Biochemist: The target is chorismate mutase from Streptomyces: MSTTAATTATTTRATGTAHGTEPPAGQIDDGRGRIDALDEQIIALVRERMTVSAGIQRARIASGGRRVHLAREMEILARYRDELGRPGTTMAMTLLELSRGRA

The starting binder is: SPMEDVLADPGNASDVLIQELIRSVMRQVQADEANGNKYINQLVSALKIVVKKKKELGEDPDQVADIEKTIKTAKALKQ

A model of the two together, with the target as the first chain:
């Protein structure tokens, strides 16, 4: 009975880099590192936006009025839609929810 | 619902209540994009009623202007 390991020989070459002018592994790793850095920046900006929005609301309360600026909220939705399409509208809705109308 | 609450007394609808209406409608738009224009039209119609009633009551003209600007921007969101 010959259960030969020879049939596993096909695995030795299957993972080789395939294309001469494409250095995909290093370029992909570099790109993922850049995406991770961008994601950290995006998260930090969202947190900063939340802080600024809370500050605006405190200033409005301190000046004797607590008014939601409805047109400003709609302008934010429109701006994100214009720049990023319908997914941009979804992002803006989420940002407003995180700020609870403090934009 | 915020729509029912606004339309029950549109002349006295607060900025916070109207904000809740807008957010409720925009959630409907995102959940059902095929009918998004219909939901935006419903929002616009309700806001126009609010503007009319607030003008009749002599309400704060800055609030009315804010709502009128909101209507214009909401219309621009339609496909």
């Amino acid at each position: 009975m010959s259960t030969t390991a020879a049939t596993t020989a096909t695995t030795t070459r299957a993972t080789g880099t395939a294309h001469g002018t494409e250095p995909p592994a290093g370029q992909i790793d570099d790109g993922r590192g850049r995406i991770d850095a961008l994601d950290e920046q995006i998260i930090a900006l969202v947190r900063e936006r939340m802080t600024v929005s809370a500050g605006i609301q405190r200033a409005r309360i301190a000046s004797g009025g607590r008014r939601v600026h409805l047109a400003r909220e709609m302008e934010i939705l429109a701006r994100y839609r214009d720049e990023l399409g319908r997914p941009g509208t979804t992002m803006a809705m989420t940002l407003l929810e995180l700020s609870r109308g403090r934009a | 619902s915020p729509m029912e609450d606004v339309l029950a007394d549109p002349g006295n609808a607060s900025d916070v209540l109207i904000q809740e209406l807008i957010r409720s409608v925009m959630r409907q738009v995102q959940a059902d994009e095929a009918n998004g224009n219909k939901y935006i039209n419903q929002l616009v119609s309700a806001l126009k009623i609010v503007v009319k009633k607030k003008k009749e009551l002599g309400e704060d003209p800055d609030q009315v202007a804010d709502i009128e600007k909101t209507i214009k921007t909401a219309k621009a969101l339609k496909q």

Structural biologist: Every structure and outcome here is a prediction, with no measured affinity behind it.

Biochemist: The first step is Ile18Phe/Met26Arg. Binder Ile18 rests on target Leu70, and Met26 on target Met93. What happens?

Structural biologist: The pair is predicted to be very harmful, leaving no reliable binding arrangement. Extra bulk and charge probably suit these nonpolar contacts poorly, though neither mutation is tested alone.

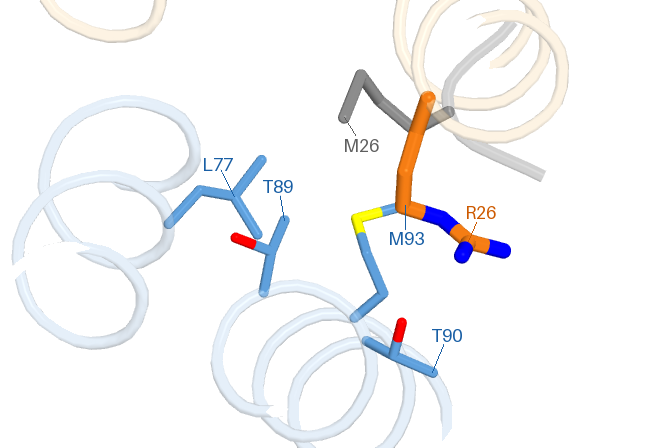
Met26Arg near target Leu77 and Met93, with the old side chain gray, the new one orange and target residues blue. Dashes in these pictures mark polar contacts in a single prediction; the discussion ignores those that don't recur across predictions.

Biochemist: What about Gln19Phe/Ile67Thr? Gln19 touches target Val68 and hydrogen-bonds to Glu73, while Ile67 grazes target Leu70.

Structural biologist: That is predicted to be deleterious, and the binder cannot be placed with confidence. Phenylalanine cannot make glutamine's hydrogen bond, and threonine offers less nonpolar surface; either might matter.

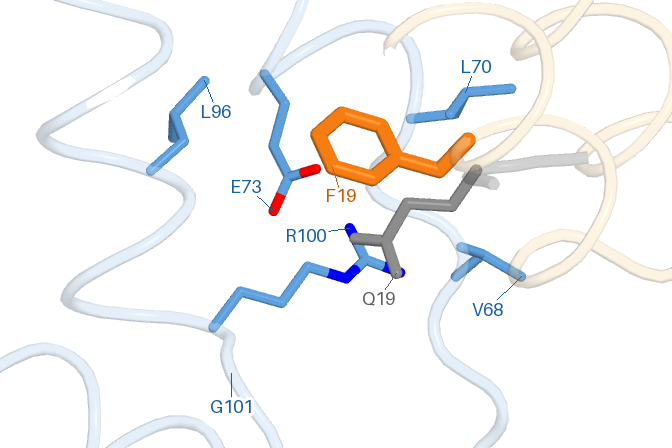
Gln19Phe among target Val68, Leu70, Glu73 and Arg100.

Biochemist: And Ala74Gly, where the alanine just brushes target Met74?

Structural biologist: It is predicted to be neutral, so the starting design remains the parent. Glycine keeps that marginal contact, suggesting the methyl group contributes little.

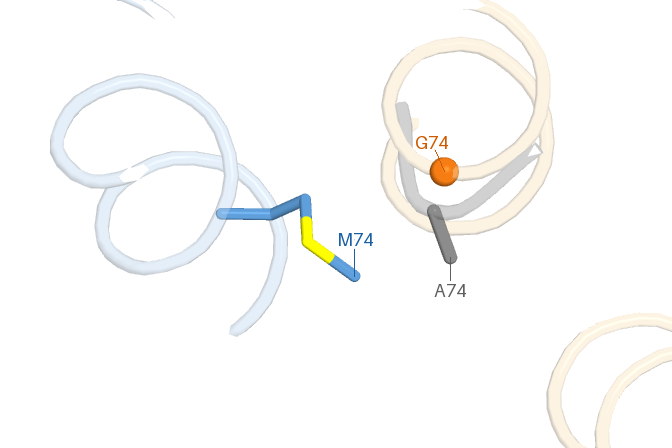
Binder Ala74Gly beside target Met74.

Biochemist: Next is Asp60Trp/Thr70Tyr. Loop residue Asp60 hardly reaches target Arg67; Thr70 meets target Met74 and hydrogen-bonds to the Ala71 backbone.

Structural biologist: This step is predicted to be strongly deleterious. No dependable complex emerges. Tyrosine may be too large so near the target backbone, although the tryptophan could contribute.

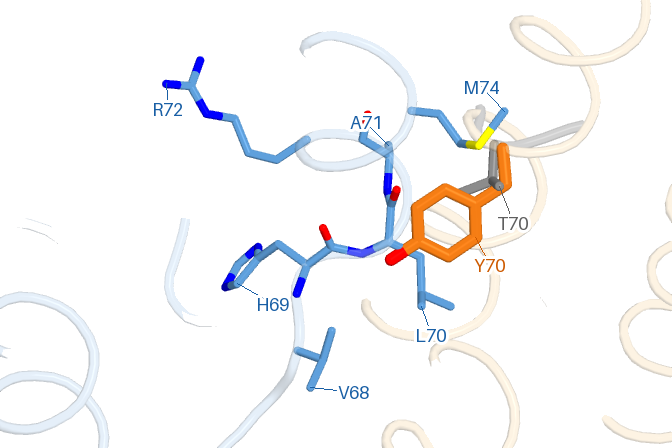
Thr70Tyr, overlaid on the parent's pose, near target Leu70, Ala71 and Met74.

Biochemist: How does Lys69Trp/Gln79Tyr fare? Lys69 touches target Ala71 and forms a salt bridge with Glu75, and Gln79 hydrogen-bonds to target Arg86.

Structural biologist: It is predicted to be harmless, without an advantage. Tryptophan covers the same two residues and hydrogen-bonds to Glu75, while tyrosine lies against Arg86. The new contacts may simply offset those lost.

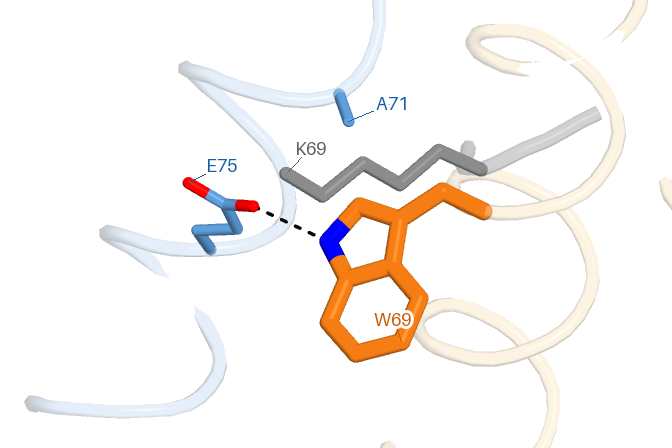
Lys69Trp with target Ala71 and Glu75.

Biochemist: Glu33Pro changes a loop residue lying against target Arg86. What follows?

Structural biologist: Proline is predicted to be helpful, and this becomes the parent. It retains the Arg86 contact, and binder Met26 now reaches target Met74. Its ring may stiffen the loop in a suitable shape.

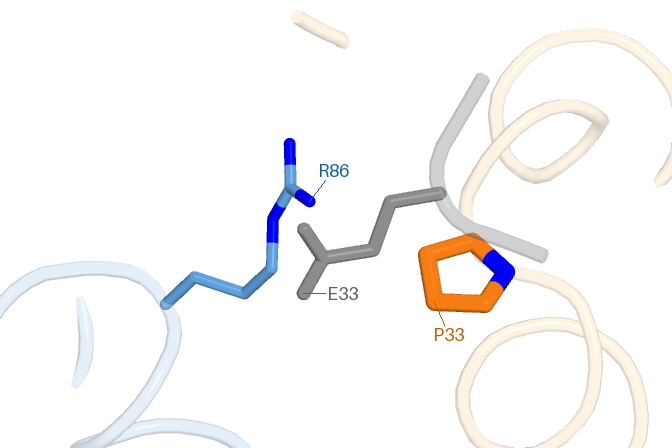
Glu33Pro beside target Arg86.

Biochemist: Then Ile18Arg/Met26Phe? Ile18 sits on target Leu70, and Met26 against target Met74, Leu77 and Met93.

Structural biologist: Together they are predicted to be severely harmful, with no trustworthy placement. Both pairs tried here introduce a charge and a ring, so I infer that these sites prefer nonpolar side chains of the original size.

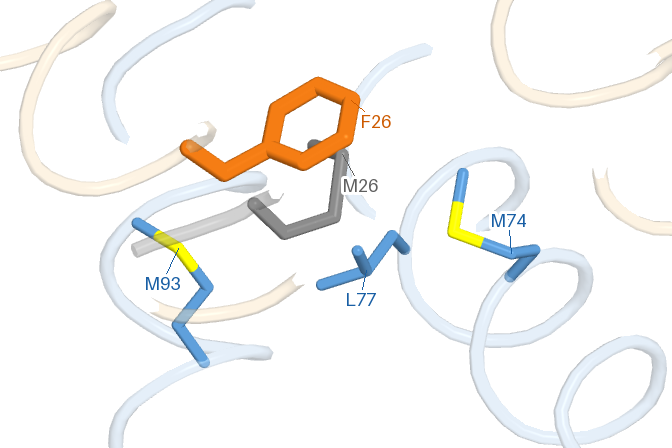
Met26Phe facing target Met74, Leu77 and Met93.

Biochemist: Consider Leu77Phe. The binder's leucine contacts target Met74, Leu77, Ala78 and Arg81, and its backbone hydrogen-bonds to that arginine.

Structural biologist: The mutation is predicted to be neutral and is not kept. The ring touches the same residues but the hydrogen bond goes, perhaps an even trade.

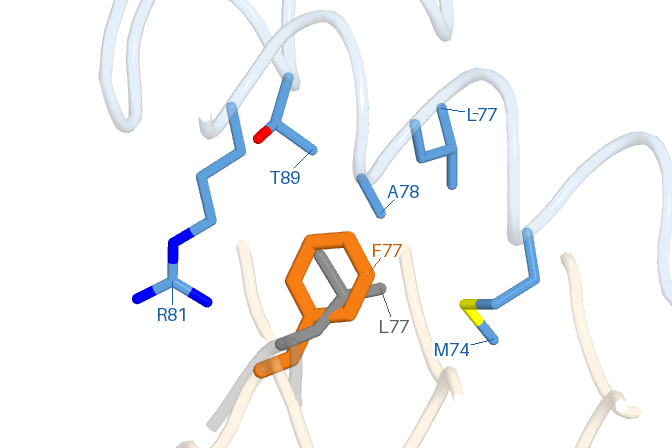
Binder Leu77Phe among target Met74, Leu77, Ala78 and Arg81.

Biochemist: What of Asp15His/Lys78Arg? Asp15 forms a salt bridge with target Arg67, bonds to the Val68 backbone and touches Leu70. Lys78 skims target Arg81.

Structural biologist: That combination is predicted to be highly deleterious. Histidine still touches Val68 and Leu70 but loses both polar interactions, while Arg78 stays peripheral. Losing the carboxylate is the likelier cause.

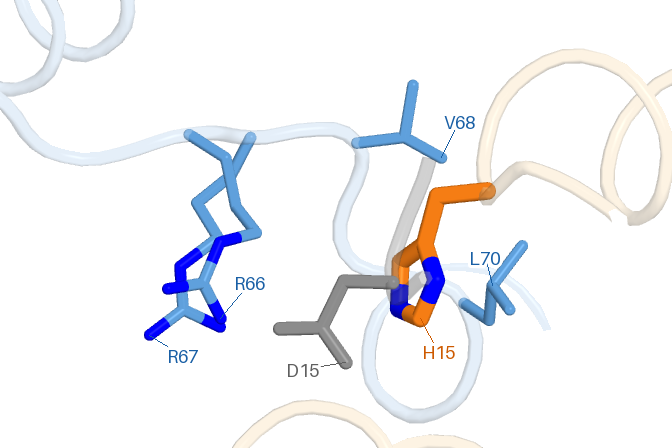
Asp15His near target Arg67, Val68 and Leu70.

Biochemist: And Thr73Val/Leu77Phe? Thr73 lies on target Met74 and Glu75, and binder Leu77 on the patch from target Met74 to Arg81.

Structural biologist: This is predicted to be beneficial, and both mutations carry forward. Each keeps its packing partners, and binder Ile22 gains target Met74. Since Leu77Phe alone makes no difference, valine seems responsible, alone or with the ring, plausibly because a methyl suits methionine better than a hydroxyl does.

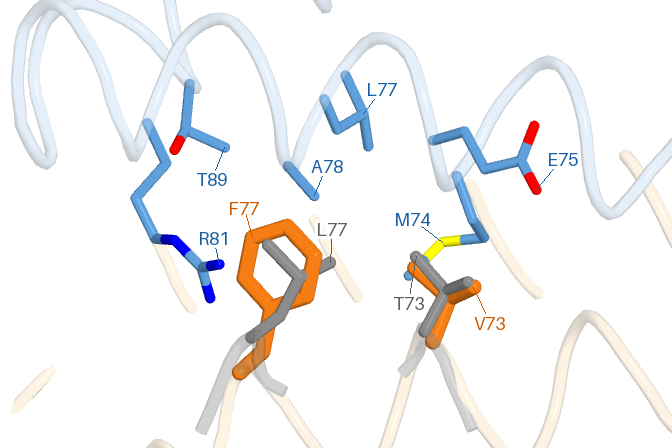
Thr73Val/Leu77Phe against target Met74, Glu75, Ala78 and Arg81.

Biochemist: Now Arg23Lys/Asp66Pro. Arg23 pairs with target Glu97, close to the like charge of Arg100. Asp66 touches target His69 and Leu70 and hydrogen-bonds to the Leu70 and Ala71 backbone.

Structural biologist: The step is predicted to be very harmful. Lysine behaves much like arginine, but proline loses the backbone bonds and touches target Arg67 instead. It may also distort its helix, making it the main suspect.

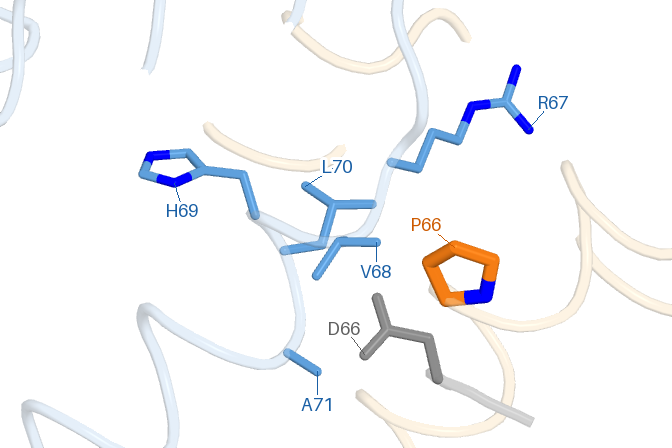
Asp66Pro near target Arg67, His69, Leu70 and Ala71.

Biochemist: What about Gln19Asn/Glu20Asp? Gln19 contacts target Val68 and bonds to Glu73; Glu20 scarcely meets target Arg100.

Structural biologist: Shortening both is predicted to be harmless, and the parent stands. Asn19 hydrogen-bonds to target Glu73 and Arg100, while Asp20 has no lasting contact. A smaller amide apparently does the same job.

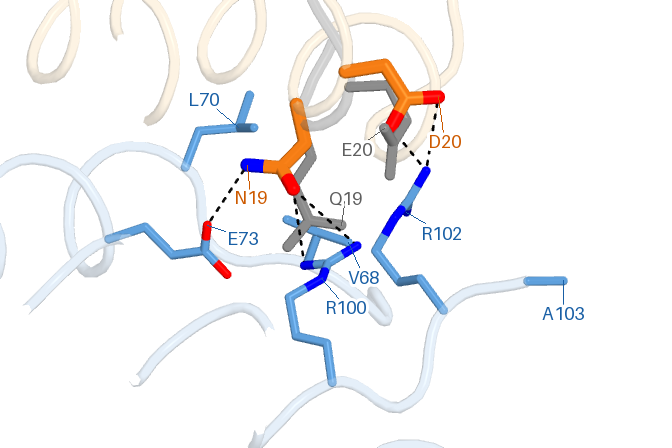
Gln19Asn/Glu20Asp with target Val68, Glu73 and Arg100.

Biochemist: And Lys69Val/Ala74Trp? Lys69 meets target Ala71 and pairs with Glu75, and Ala74 sits at the edge of target Met74.

Structural biologist: These are predicted to be strongly deleterious. Valine loses the salt bridge. Tryptophan reaches target Met74, Leu77 and Met93, but binder Ile22 loses target Leu70 and Met74, and binder Met26 also leaves that methionine. The large ring may crowd out existing packing.

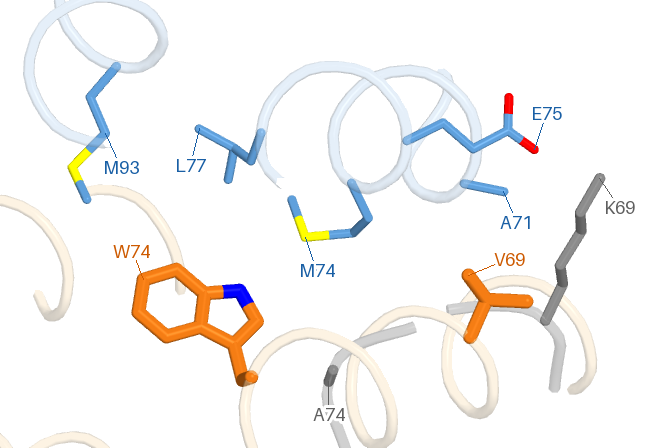
Lys69Val/Ala74Trp among target Ala71, Met74, Glu75 and Met93.

Biochemist: Arg23Phe replaces the arginine paired with target Glu97 and close to Arg100. How does that go?

Structural biologist: It is predicted to be beneficial and joins the parent. The ring spreads over target Met93, Leu96, Glu97 and Arg100. Nonpolar packing and relief from charge repulsion probably outweigh the lost salt bridge.

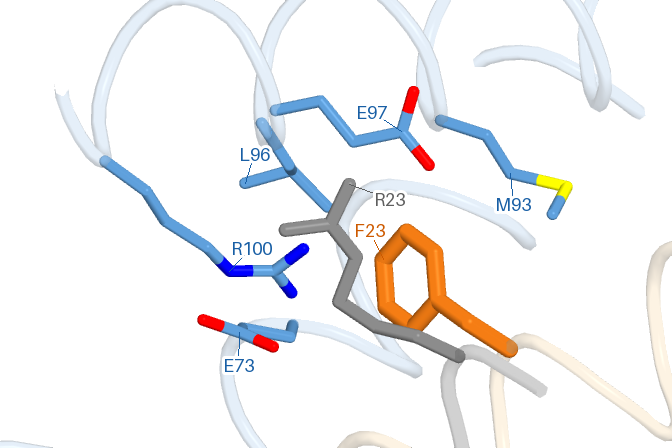
Arg23Phe against target Met93, Leu96, Glu97 and Arg100.

Biochemist: Take Asp66Ile/Val73Arg. Asp66 holds the target backbone at Leu70 and Ala71 and now pairs with target Arg66. Val73 touches target Met74 and Glu75.

Structural biologist: The pair is predicted to be severely harmful. Arg73 gains a salt bridge to target Glu75, but Ile66 loses aspartate's polar bonds and makes only faint contact. As with proline, this points to Asp66, though neither step isolates it.

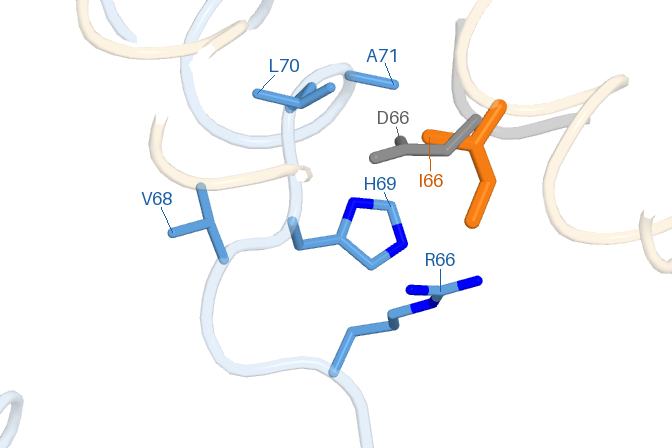
Asp66Ile near target Arg66, His69, Leu70 and Ala71.

Biochemist: What does Phe77Tyr do, given that the ring lies against target Met74, Leu77, Ala78 and Arg81?

Structural biologist: Tyrosine is predicted to be neutral, so phenylalanine stays. It gains hydrogen bonds to target Thr89 and, through its backbone, Arg81. It leaves target Leu77, however, and binder Ala76 loses its own Arg81 bond, so the changes may cancel.

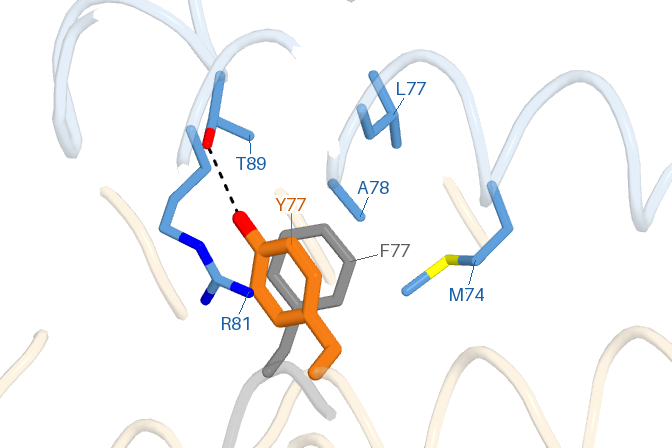
Phe77Tyr with target Leu77, Arg81 and Thr89.

Biochemist: And Gln63Leu/Ala76Thr? Gln63 grazes target Arg66, and the Ala76 backbone bonds to target Arg81.

Structural biologist: This step is predicted to be helpful and gives the new parent. Leucine settles against Arg66, which also gains a salt bridge from binder Asp62. Threonine adds a side-chain hydrogen bond to Arg81. Engaging either arginine could explain the gain.

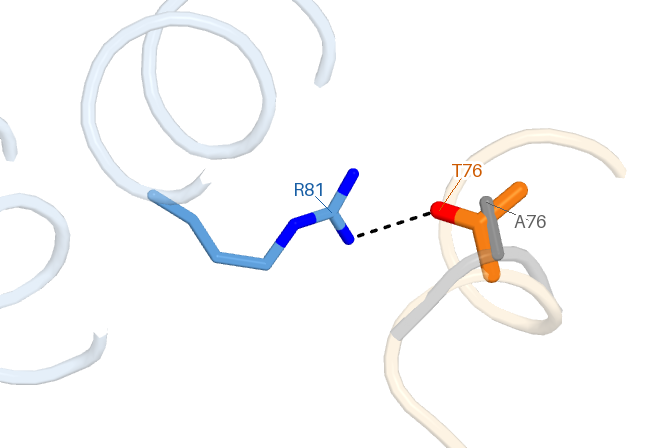
Ala76Thr beside target Arg81.

Biochemist: How about Phe23Met/Gln42Glu? Phe23 covers target Met93, Leu96, Glu97 and Arg100, whereas Gln42 has no persistent target contact.

Structural biologist: It is predicted to be neutral, leaving the parent unchanged. Methionine touches target Leu77 instead, and Glu42 stays off the interface. The contacts do not explain the tie; perhaps being nonpolar matters more at position 23 than being aromatic.

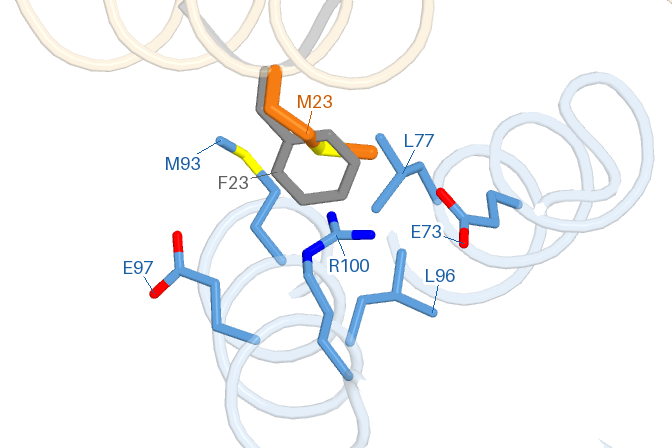
Phe23Met near target Leu77, Met93, Leu96 and Arg100.

Biochemist: Which design is best overall?

Structural biologist: The one carrying Arg23Phe/Glu33Pro/Gln63Leu/Thr73Val/Ala76Thr/Leu77Phe, which is predicted to bind far better than the start: SPMEDVLADPGNASDVLIQELIFSVMRQVQADPANGNKYINQLVSALKIVVKKKKELGEDPDLVADIEKTIKVAKTFKQ

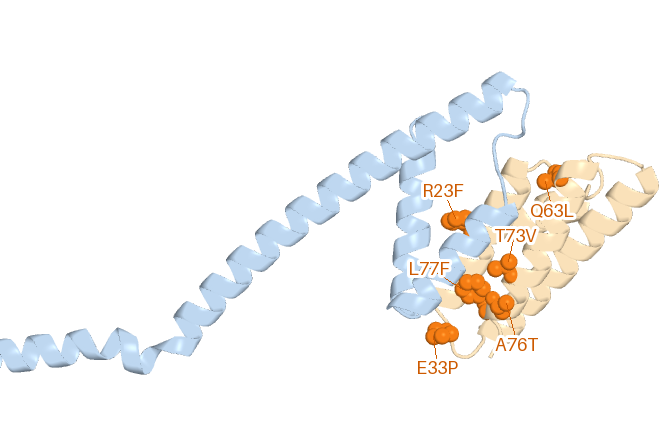
The whole final complex, with the target pale blue, the binder pale orange and side chains that differ from the start as orange spheres.

Biochemist: So what does this target want from a binder?

Structural biologist: The predictions favor a nonpolar face on the binder's second and fourth helices. Ile18 and Ile22 cover target Leu70, while Met26, Val73 and Phe77 surround target Met74. Position 23 suits phenylalanine or methionine, and position 77 accepts leucine or an aromatic ring.

Around that face, they favor aspartates at binder positions 15 and 66 to hold the target backbone, an amide at 19 for target Glu73, and the compact Thr70 beside target Ala71. Binder Pro33, Leu63 and Thr76 meet target Arg86, Arg66 and Arg81, respectively.

They disfavor replacing either aspartate, putting charges or rings at binder positions 18 and 26, and adding bulk at 70 or 74, although those warnings all rest on paired mutations.